Side-chain edits to a nanobody modelled against a Streptomyces DUF3558 protein

The target is a DUF3558 domain-containing protein from Streptomyces, and the sequence used may represent one domain of it. The site spans helices, strands and loops, and combines aromatic side chains with polar and charged ones. Every structure and every effect on binding described here is computed, not measured.

Target sequence: MRTRTITAAVTGATLLLALVACDPAAEPTTESKPSAPSSSQPAGLTAKKAAAGLADATGVKTLGDPQDNTAGCSQEAAGEKPHANDCSQLITTDTVSIYEFETPKVAAHWVKQMGKQQDWRQVDRFALAFGARDQALTSDERRDELTRALEALVAKE

The binder is a nanobody of 123 residues, with this starting sequence: EVQLVESGGGLVKPGGSLRLSCAASGFTISDLIMAWFRQAPGKEREFVSAINRGGSTNYADSVKGRFTISRDNAKNSLYLQMNSLRAEDTAVYYCAAGMPFDPSTGTLYDAVWGQGTLVTVSS

A model of the two together, with the target as the first chain:
Amino acid sequence: MRTRTITAAVTGATLLLALVACDPAAEPTTESKPSAPSSSQPAGLTAKKAAAGLADATGVKTLGDPQDNTAGCSQEAAGEKPHANDCSQLITTDTVSIYEFETPKVAAHWVKQMGKQQDWRQVDRFALAFGARDQALTSDERRDELTRALEALVAKE
Amino acid sequence: EVQLVESGGGLVKPGGSLRLSCAASGFTISDLIMAWFRQAPGKEREFVSAINRGGSTNYADSVKGRFTISRDNAKNSLYLQMNSLRAEDTAVYYCAAGMPFDPSTGTLYDAVWGQGTLVTVSS
Repeated sequence: MRTRTITAAVTGATLLLALVACDPAAEPTTESKPSAPSSSQPAGLTAKKAAAGLADATGVKTLGDPQDNTAGCSQEAAGEKPHANDCSQLITTDTVSIYEFETPKVAAHWVKQMGKQQDWRQVDRFALAFGARDQALTSDERRDELTRALEALVAKE
Repeated sequence: EVQLVESGGGLVKPGGSLRLSCAASGFTISDLIMAWFRQAPGKEREFVSAINRGGSTNYADSVKGRFTISRDNAKNSLYLQMNSLRAEDTAVYYCAAGMPFDPSTGTLYDAVWGQGTLVTVSS
């Protein structure tokens, strides 16, 4: 028996004149092939760069108040003895938490552990999580969009 | 399934002591930050104490010196020893496990919670 505390400040969706909005058959997008500027990019995507890149790739200015919370998942960053499963970086935003680990194996460990109760999604050495702040309000469609965008960013490394 | 089950709550007089236990199953407690929170009637849940994966501890100012968090990895269990109890310690106490933890705000993100155990400190 699991206990869950769900707090969602839900904005009531009213069925008004649905100016339907942003759904003009947008599912199959054919643009945004990540045609990144090809050279001078420093080696290695980081969680901090991913936060900016995901905002750009998903059409918003920011994912919302990005904060470096690495000390919360890294004993070394917190000034303590390093731990084998430390994160390398964590950027927490209003939309998503972006974890970076040293290897995909460490990321997989955490996704398996936390994924038993929460939506954690692995992309290479990164994981996206939606359990902080009001991230429960991030819709499934937006979670998928962020995941695909991170896959694209990692692929361009 | 991941579960946290608290026990050890009860009625105690001011100045008394209680020891709370939290049995974890479905995960290894040394892989997560473990914590105690409490919620008094009509108030928001508040941080009490945490122990990180390497064993370092943090306490809310209101309980420092009176409460001690510990864990027993062989029993996969977390404990809270509460001494010098006061009426304002009356609350439901919750065990929690998660990552990350922000000690400056006492916030444990991405957490699993137990059902709680009631502690009443009353004459």

Residues are numbered sequentially along each chain, not by an antibody scheme. Initially, the binder's three variable loops all meet target W110, through L32 in CDR1, R53 in CDR2 and M99 in CDR3. Each variant is made from, and compared with, the best design so far.

The first variant changes D to Y at position 110, in CDR3, and ranks worse. The aspartate hydrogen-bonds to target Y99 and the backbone of target G131, and rests against target W120. With tyrosine, the binder cannot be placed reliably, which suggests that a large neutral ring is a poor substitute for a compact carboxylate here.

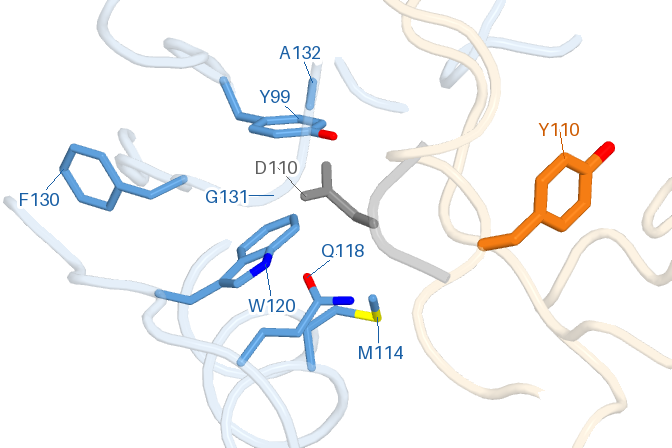
D to Y at position 110 is overlaid on the earlier pose near target Y99, W120 and G131, with the old side chain gray, the new one orange and target residues blue. Each close-up shows one of several predicted models, with close polar atoms joined by dashes; the text goes by what most predictions agree on, which may be fewer bonds.

Changing D to H at position 31, in CDR1, is predicted to be harmful. The aspartate only grazes target N85, H109 and W110, yet the histidine variant has no dependable binding mode. Such slight contacts do not explain the loss.

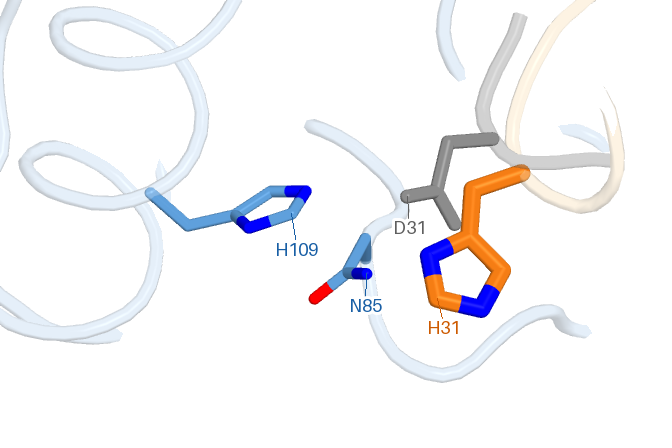
D to H at position 31 is overlaid on the earlier pose beside target N85 and H109.

Another edit there, D to F at position 31, is probably inferior by the score. The aspartate's marginal contacts again give way to an uncertain complex. Both replacements add a ring and remove a negative charge, so either size or charge could matter.

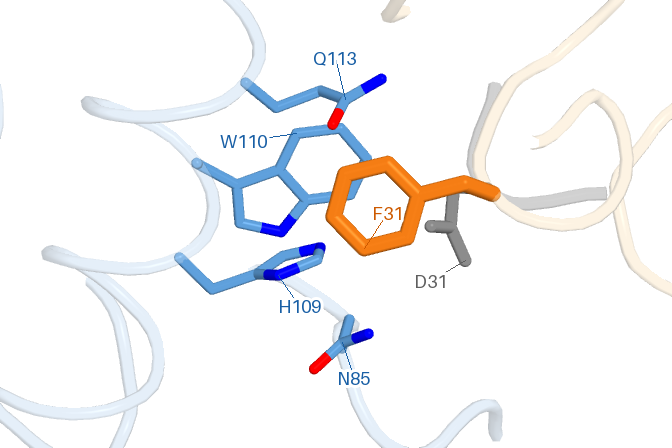
D to F at position 31 is overlaid on the earlier pose near target N85, H109, W110 and Q113.

A variant combining D to N at position 31, R to K at position 53, G to F at position 54 and Y to H at position 109 ranks worse. Beforehand, binder R53 forms a salt bridge with target D86 and hydrogen-bonds to the target backbone at C73 and N85. The backbone of binder G54 bonds to target Q75, and binder Y109 lies against target A132. Afterwards, no arrangement is convincing. Lysine keeps the charge but may not reproduce arginine's spread of hydrogen bonds, although no edit can be blamed individually.

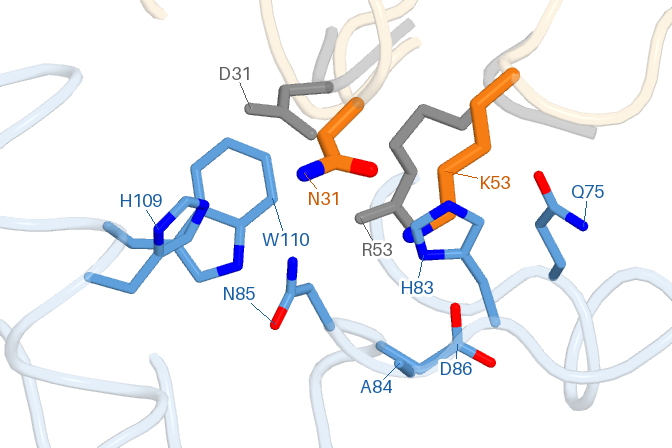
R to K at position 53 and D to N at position 31 are overlaid on the earlier pose near target N85, D86 and W110.

The edit M to I at position 99, in CDR3, is predicted to be helpful and is carried forward. Methionine contacts target C73, Y99 and W110. Isoleucine keeps the backbone hydrogen bond to target Y99 and lies against both target tryptophans, W110 and W120, while binder V2 loses its contact with target K116. A branched, less flexible hydrophobic side chain plausibly fits this aromatic patch more snugly.

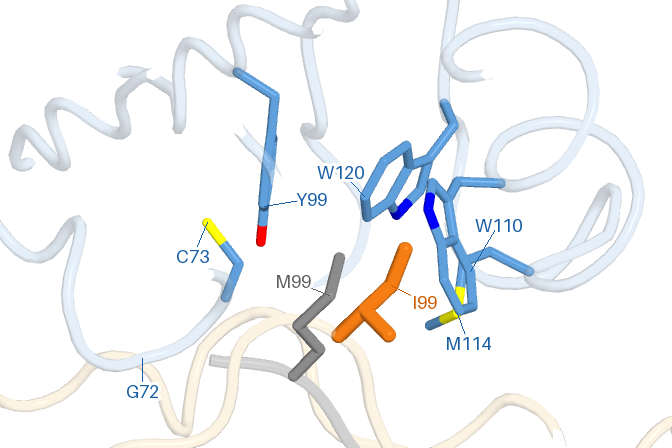
M to I at position 99 is shown with target C73, Y99, W110 and W120.

Together, I to N at position 99, F to S at position 101, Y to H at position 109 and D to Y at position 110 rank far worse. In the best design so far, binder I99 meets the target tryptophans, and binder D110 now hydrogen-bonds to target S97 and Y99 and pairs with target R133. The variant's placement is unresolved. Losing hydrophobic packing and a salt bridge at once is a likely cause, and the edit at position 110 has already ranked worse alone.

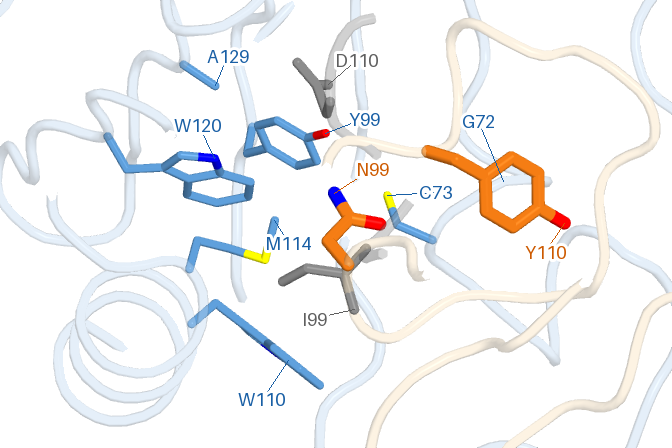
I to N at position 99 and D to Y at position 110 are overlaid on the earlier pose near target Y99, W110 and W120.

In CDR1, L to Y at position 32 is predicted to be severely damaging. Leucine sits against target W110, whereas tyrosine yields no trustworthy complex. The space beside the tryptophan may be too tight for a long, rigid ring with a polar tip.

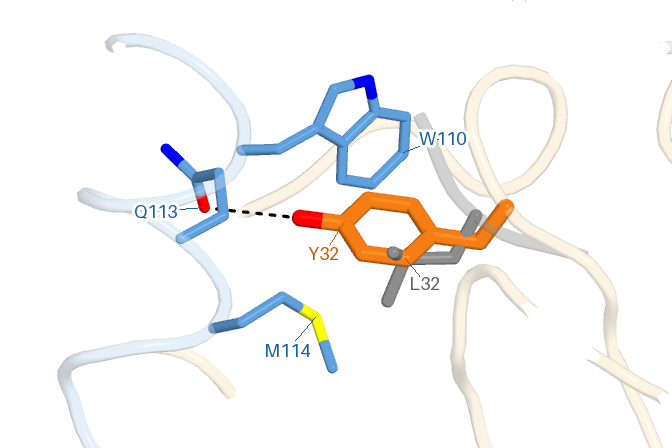
L to Y at position 32 is shown beside target W110, Q113 and M114.

The set of D to S at position 31, N to Y at position 52, R to K at position 53 and Y to R at position 109 is far inferior by the score. Before these edits, binder D31 hydrogen-bonds to target H109, N52 brushes target E80, R53 pairs with target D86, and Y109 contacts target A132. No new contacts can be assigned with confidence. Disrupted polar pairings may contribute, but the individual effects cannot be separated.

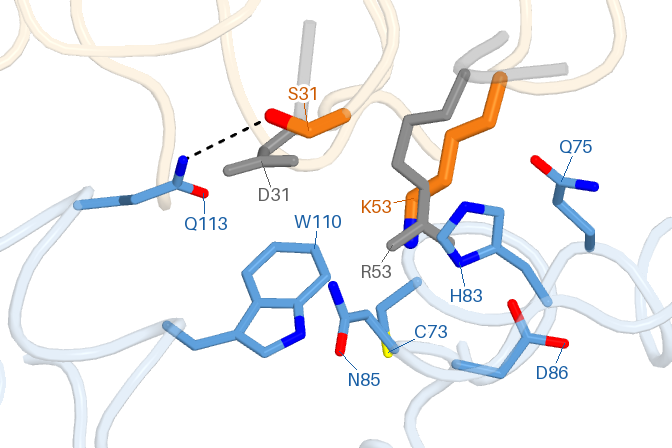
R to K at position 53 and D to S at position 31 are shown with target N85, D86 and W110.

With I to R at position 33, R to G at position 53, D to F at position 102 and D to T at position 110, the design ranks far worse. Binder I33 and D102 have little or no contact with the target, but R53 and D110 form salt bridges with target D86 and R133, respectively. Glycine and threonine cannot supply those charges, which may be why the variant has no well-defined orientation.

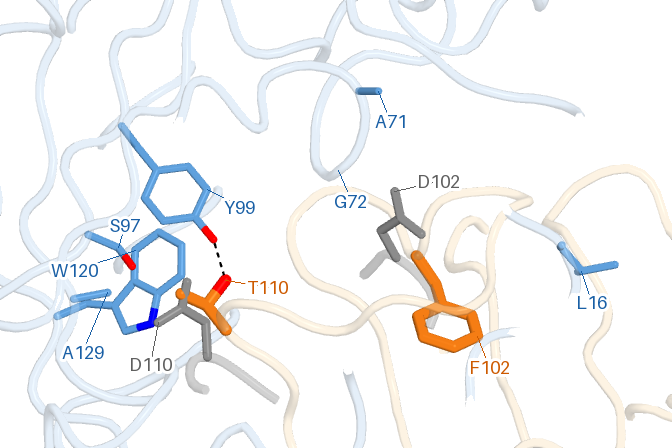
D to T at position 110 and D to F at position 102 are shown with target G72, S97, Y99 and W120.

Combining D to S at position 31, S to D at position 56, I to V at position 99 and D to P at position 102 is predicted to be harmful. The resulting interface is uncertain. Valine may reach the target tryptophans less well than isoleucine, and serine may lose the aspartate's hydrogen bond to target H109. Binder S56 also lies near target E80, where a new negative charge could be repelled. None of these possibilities is tested alone.

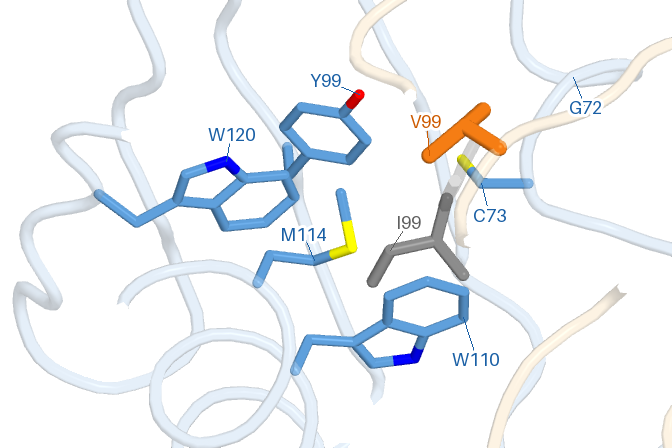
I to V at position 99 is shown among target Y99, W110, M114 and W120.

The single edit A to V at position 111, in CDR3, ranks far worse. Alanine only skims target Q118, so lost contacts do not explain why the valine variant cannot be positioned reliably. One possibility is that the branched side chain disturbs the loop next to binder D110.

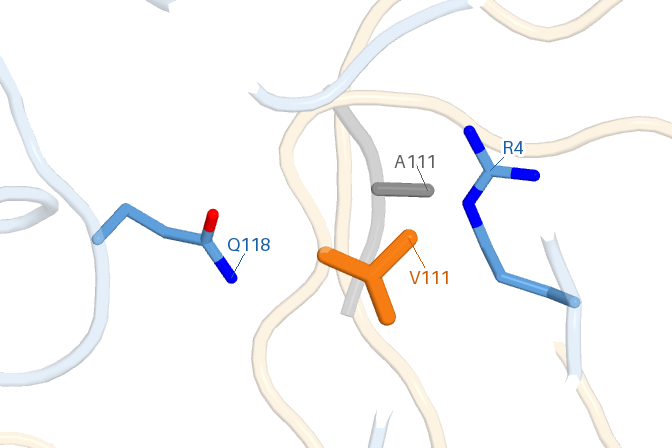
A to V at position 111 is shown with target R4 and Q118.

A variant with T to N at position 28, P to A at position 100, T to H at position 105 and T to H at position 107 is far superior by the score, and all four edits are kept. Proline contacts target G72, L90 and Y99, whereas alanine contacts target C73 and Y99. Neighbouring binder I99 gains packing against target F101 and loses its backbone hydrogen bond to target Y99. The other three new residues make no consistent target contact. Removing proline's constraint may let CDR3 settle differently, but the gain can only be credited to the group.

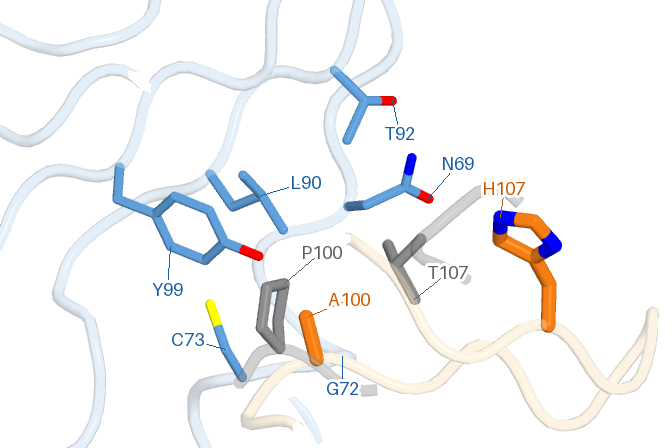
P to A at position 100 and T to H at position 107 are shown with target G72, C73, L90 and Y99.

Made alone, N to Y at position 52 is predicted to be advantageous and is retained. This CDR2 asparagine hydrogen-bonds to target E80, while tyrosine spreads across target Q75, A78 and E80, and its broader surface probably outweighs the lost bond. Elsewhere, binder D31 gains hydrogen bonds to target N85 and H109, the backbone of binder N28 gains one to target Q113, and binder A100 loses its packing. The same edit appeared in an earlier combination that ranked far worse, so a group's outcome need not apply to each member.

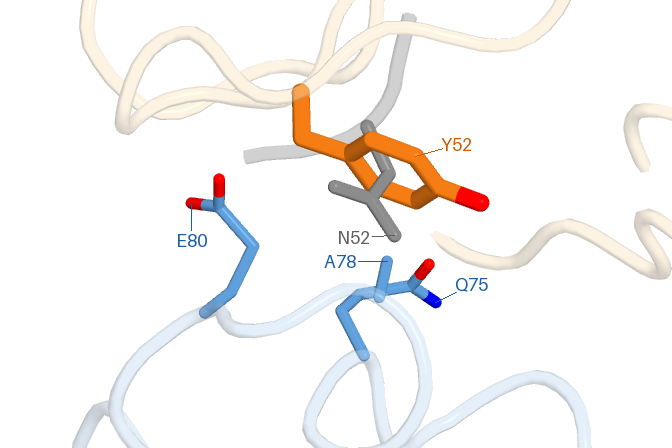
N to Y at position 52 is shown beside target Q75, A78 and E80.

In CDR3, I to F at position 99, Y to L at position 109, D to V at position 110 and V to N at position 112 are jointly predicted to be very harmful. By now binder I99 contacts target Y99, F101, W110 and W120, and binder Y109 hydrogen-bonds to target N69 while lying on target L90 and T92. Binder D110 keeps its polar network, and binder V112 meets target Q118. The variant has no credible docking geometry, perhaps because it both crowds the aromatic patch and removes hydrogen-bonding groups.

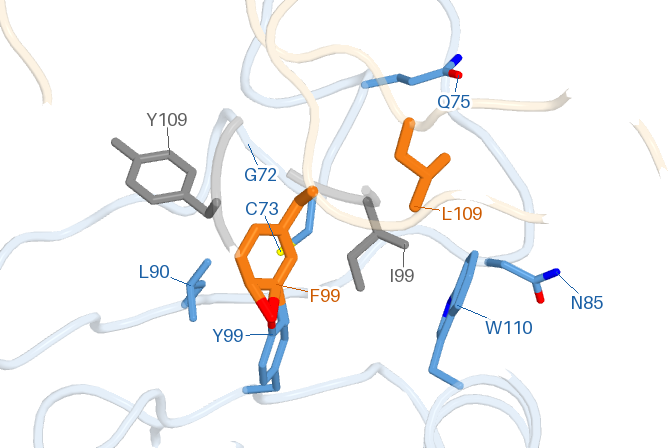
I to F at position 99 and Y to L at position 109 are shown with target C73, L90, Y99 and W110.

Changing L to V at position 32 is predicted to be tolerated, ranking about the same, and is not carried forward. Both side chains rest on target W110. Binder F101 gains contacts with target Q75, while binder E1 loses a hydrogen bond to target Q117, and binder F27 and N28 lose contacts with target Q113. Set beside the tyrosine result, this suggests that the position suits a modest aliphatic side chain.

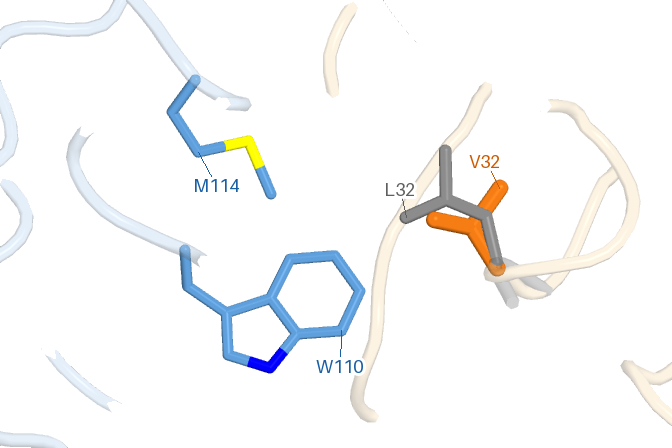
L to V at position 32 is shown next to target W110 and M114.

The edit D to L at position 110 is far inferior by the score. Aspartate hydrogen-bonds to target S97 and Y99 and forms the salt bridge with target R133, whereas leucine leaves the binding mode undetermined. Because leucine is roughly similar in shape but nonpolar, the carboxylate itself appears to matter, consistent with the earlier tyrosine edit here.

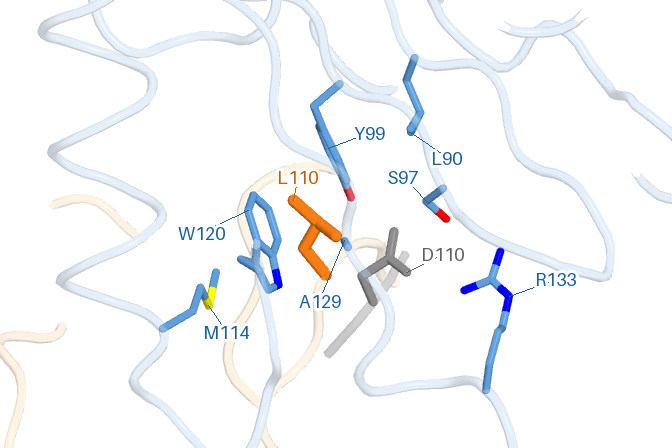
D to L at position 110 is overlaid on the earlier pose near target S97, Y99 and R133.

With I to A at position 99, the design ranks far worse. Alanine still touches target Y99, W110 and W120 but no longer reaches target F101. Binder E1, F27 and D31 also lose contacts, while binder V2 and A100 gain some. A methyl group probably leaves the aromatic patch underfilled, even though most of its neighbours are unchanged.

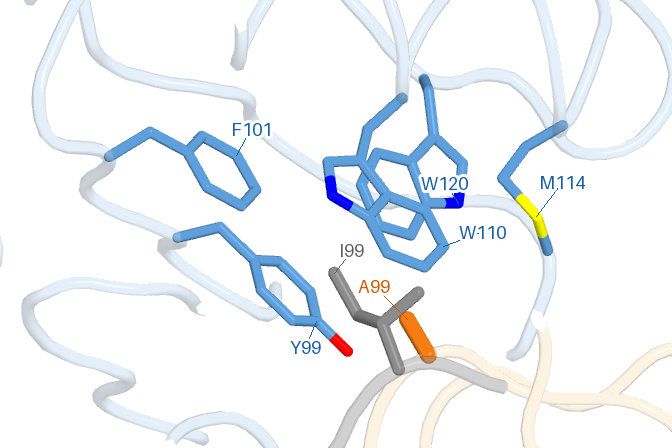
I to A at position 99 is shown among target Y99, F101, W110 and W120.

The best design overall carries T to N at position 28, N to Y at position 52, M to I at position 99, P to A at position 100, and T to H at positions 105 and 107. It ranks far better than the starting design, and its interface is predicted with confidence.

Final sequence: EVQLVESGGGLVKPGGSLRLSCAASGFNISDLIMAWFRQAPGKEREFVSAIYRGGSTNYADSVKGRFTISRDNAKNSLYLQMNSLRAEDTAVYYCAAGIAFDPSHGHLYDAVWGQGTLVTVSS

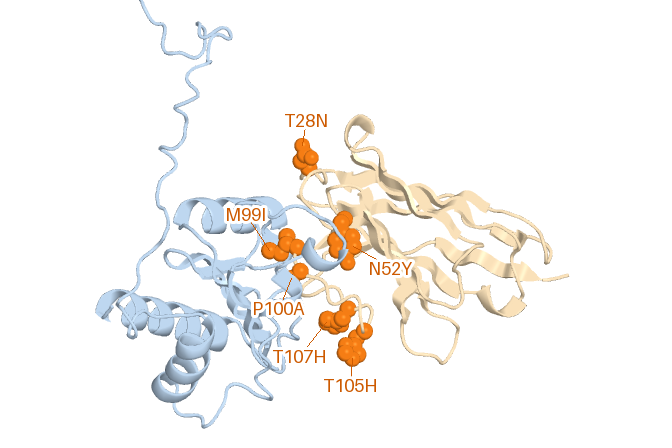
The whole final complex is shown with the target pale blue, the binder pale orange and the side chains that differ from the start as orange spheres.

Against this target, the predictions favor a binder that fills the aromatic patch and pairs with the charges around it. Isoleucine is the best residue tried at binder position 99, against target Y99, F101, W110 and W120, supported by leucine or valine at position 32. Aspartate is favored at position 110, facing target S97, Y99 and R133, and tyrosine at position 52, across target Q75, A78 and E80. Binder D31 adds hydrogen bonds to target N85, H109 and Q113. Binder R53, paired with target D86, and binder Y109, against target N69, L90 and T92, appear worth keeping, although they are edited only in combinations. Binder N28, A100, H105 and H107 are likewise supported only as a set. The predictions disfavor aromatic rings at positions 31 and 32, alanine at position 99, loss of the carboxylate at position 110 and valine in place of the small alanine at position 111.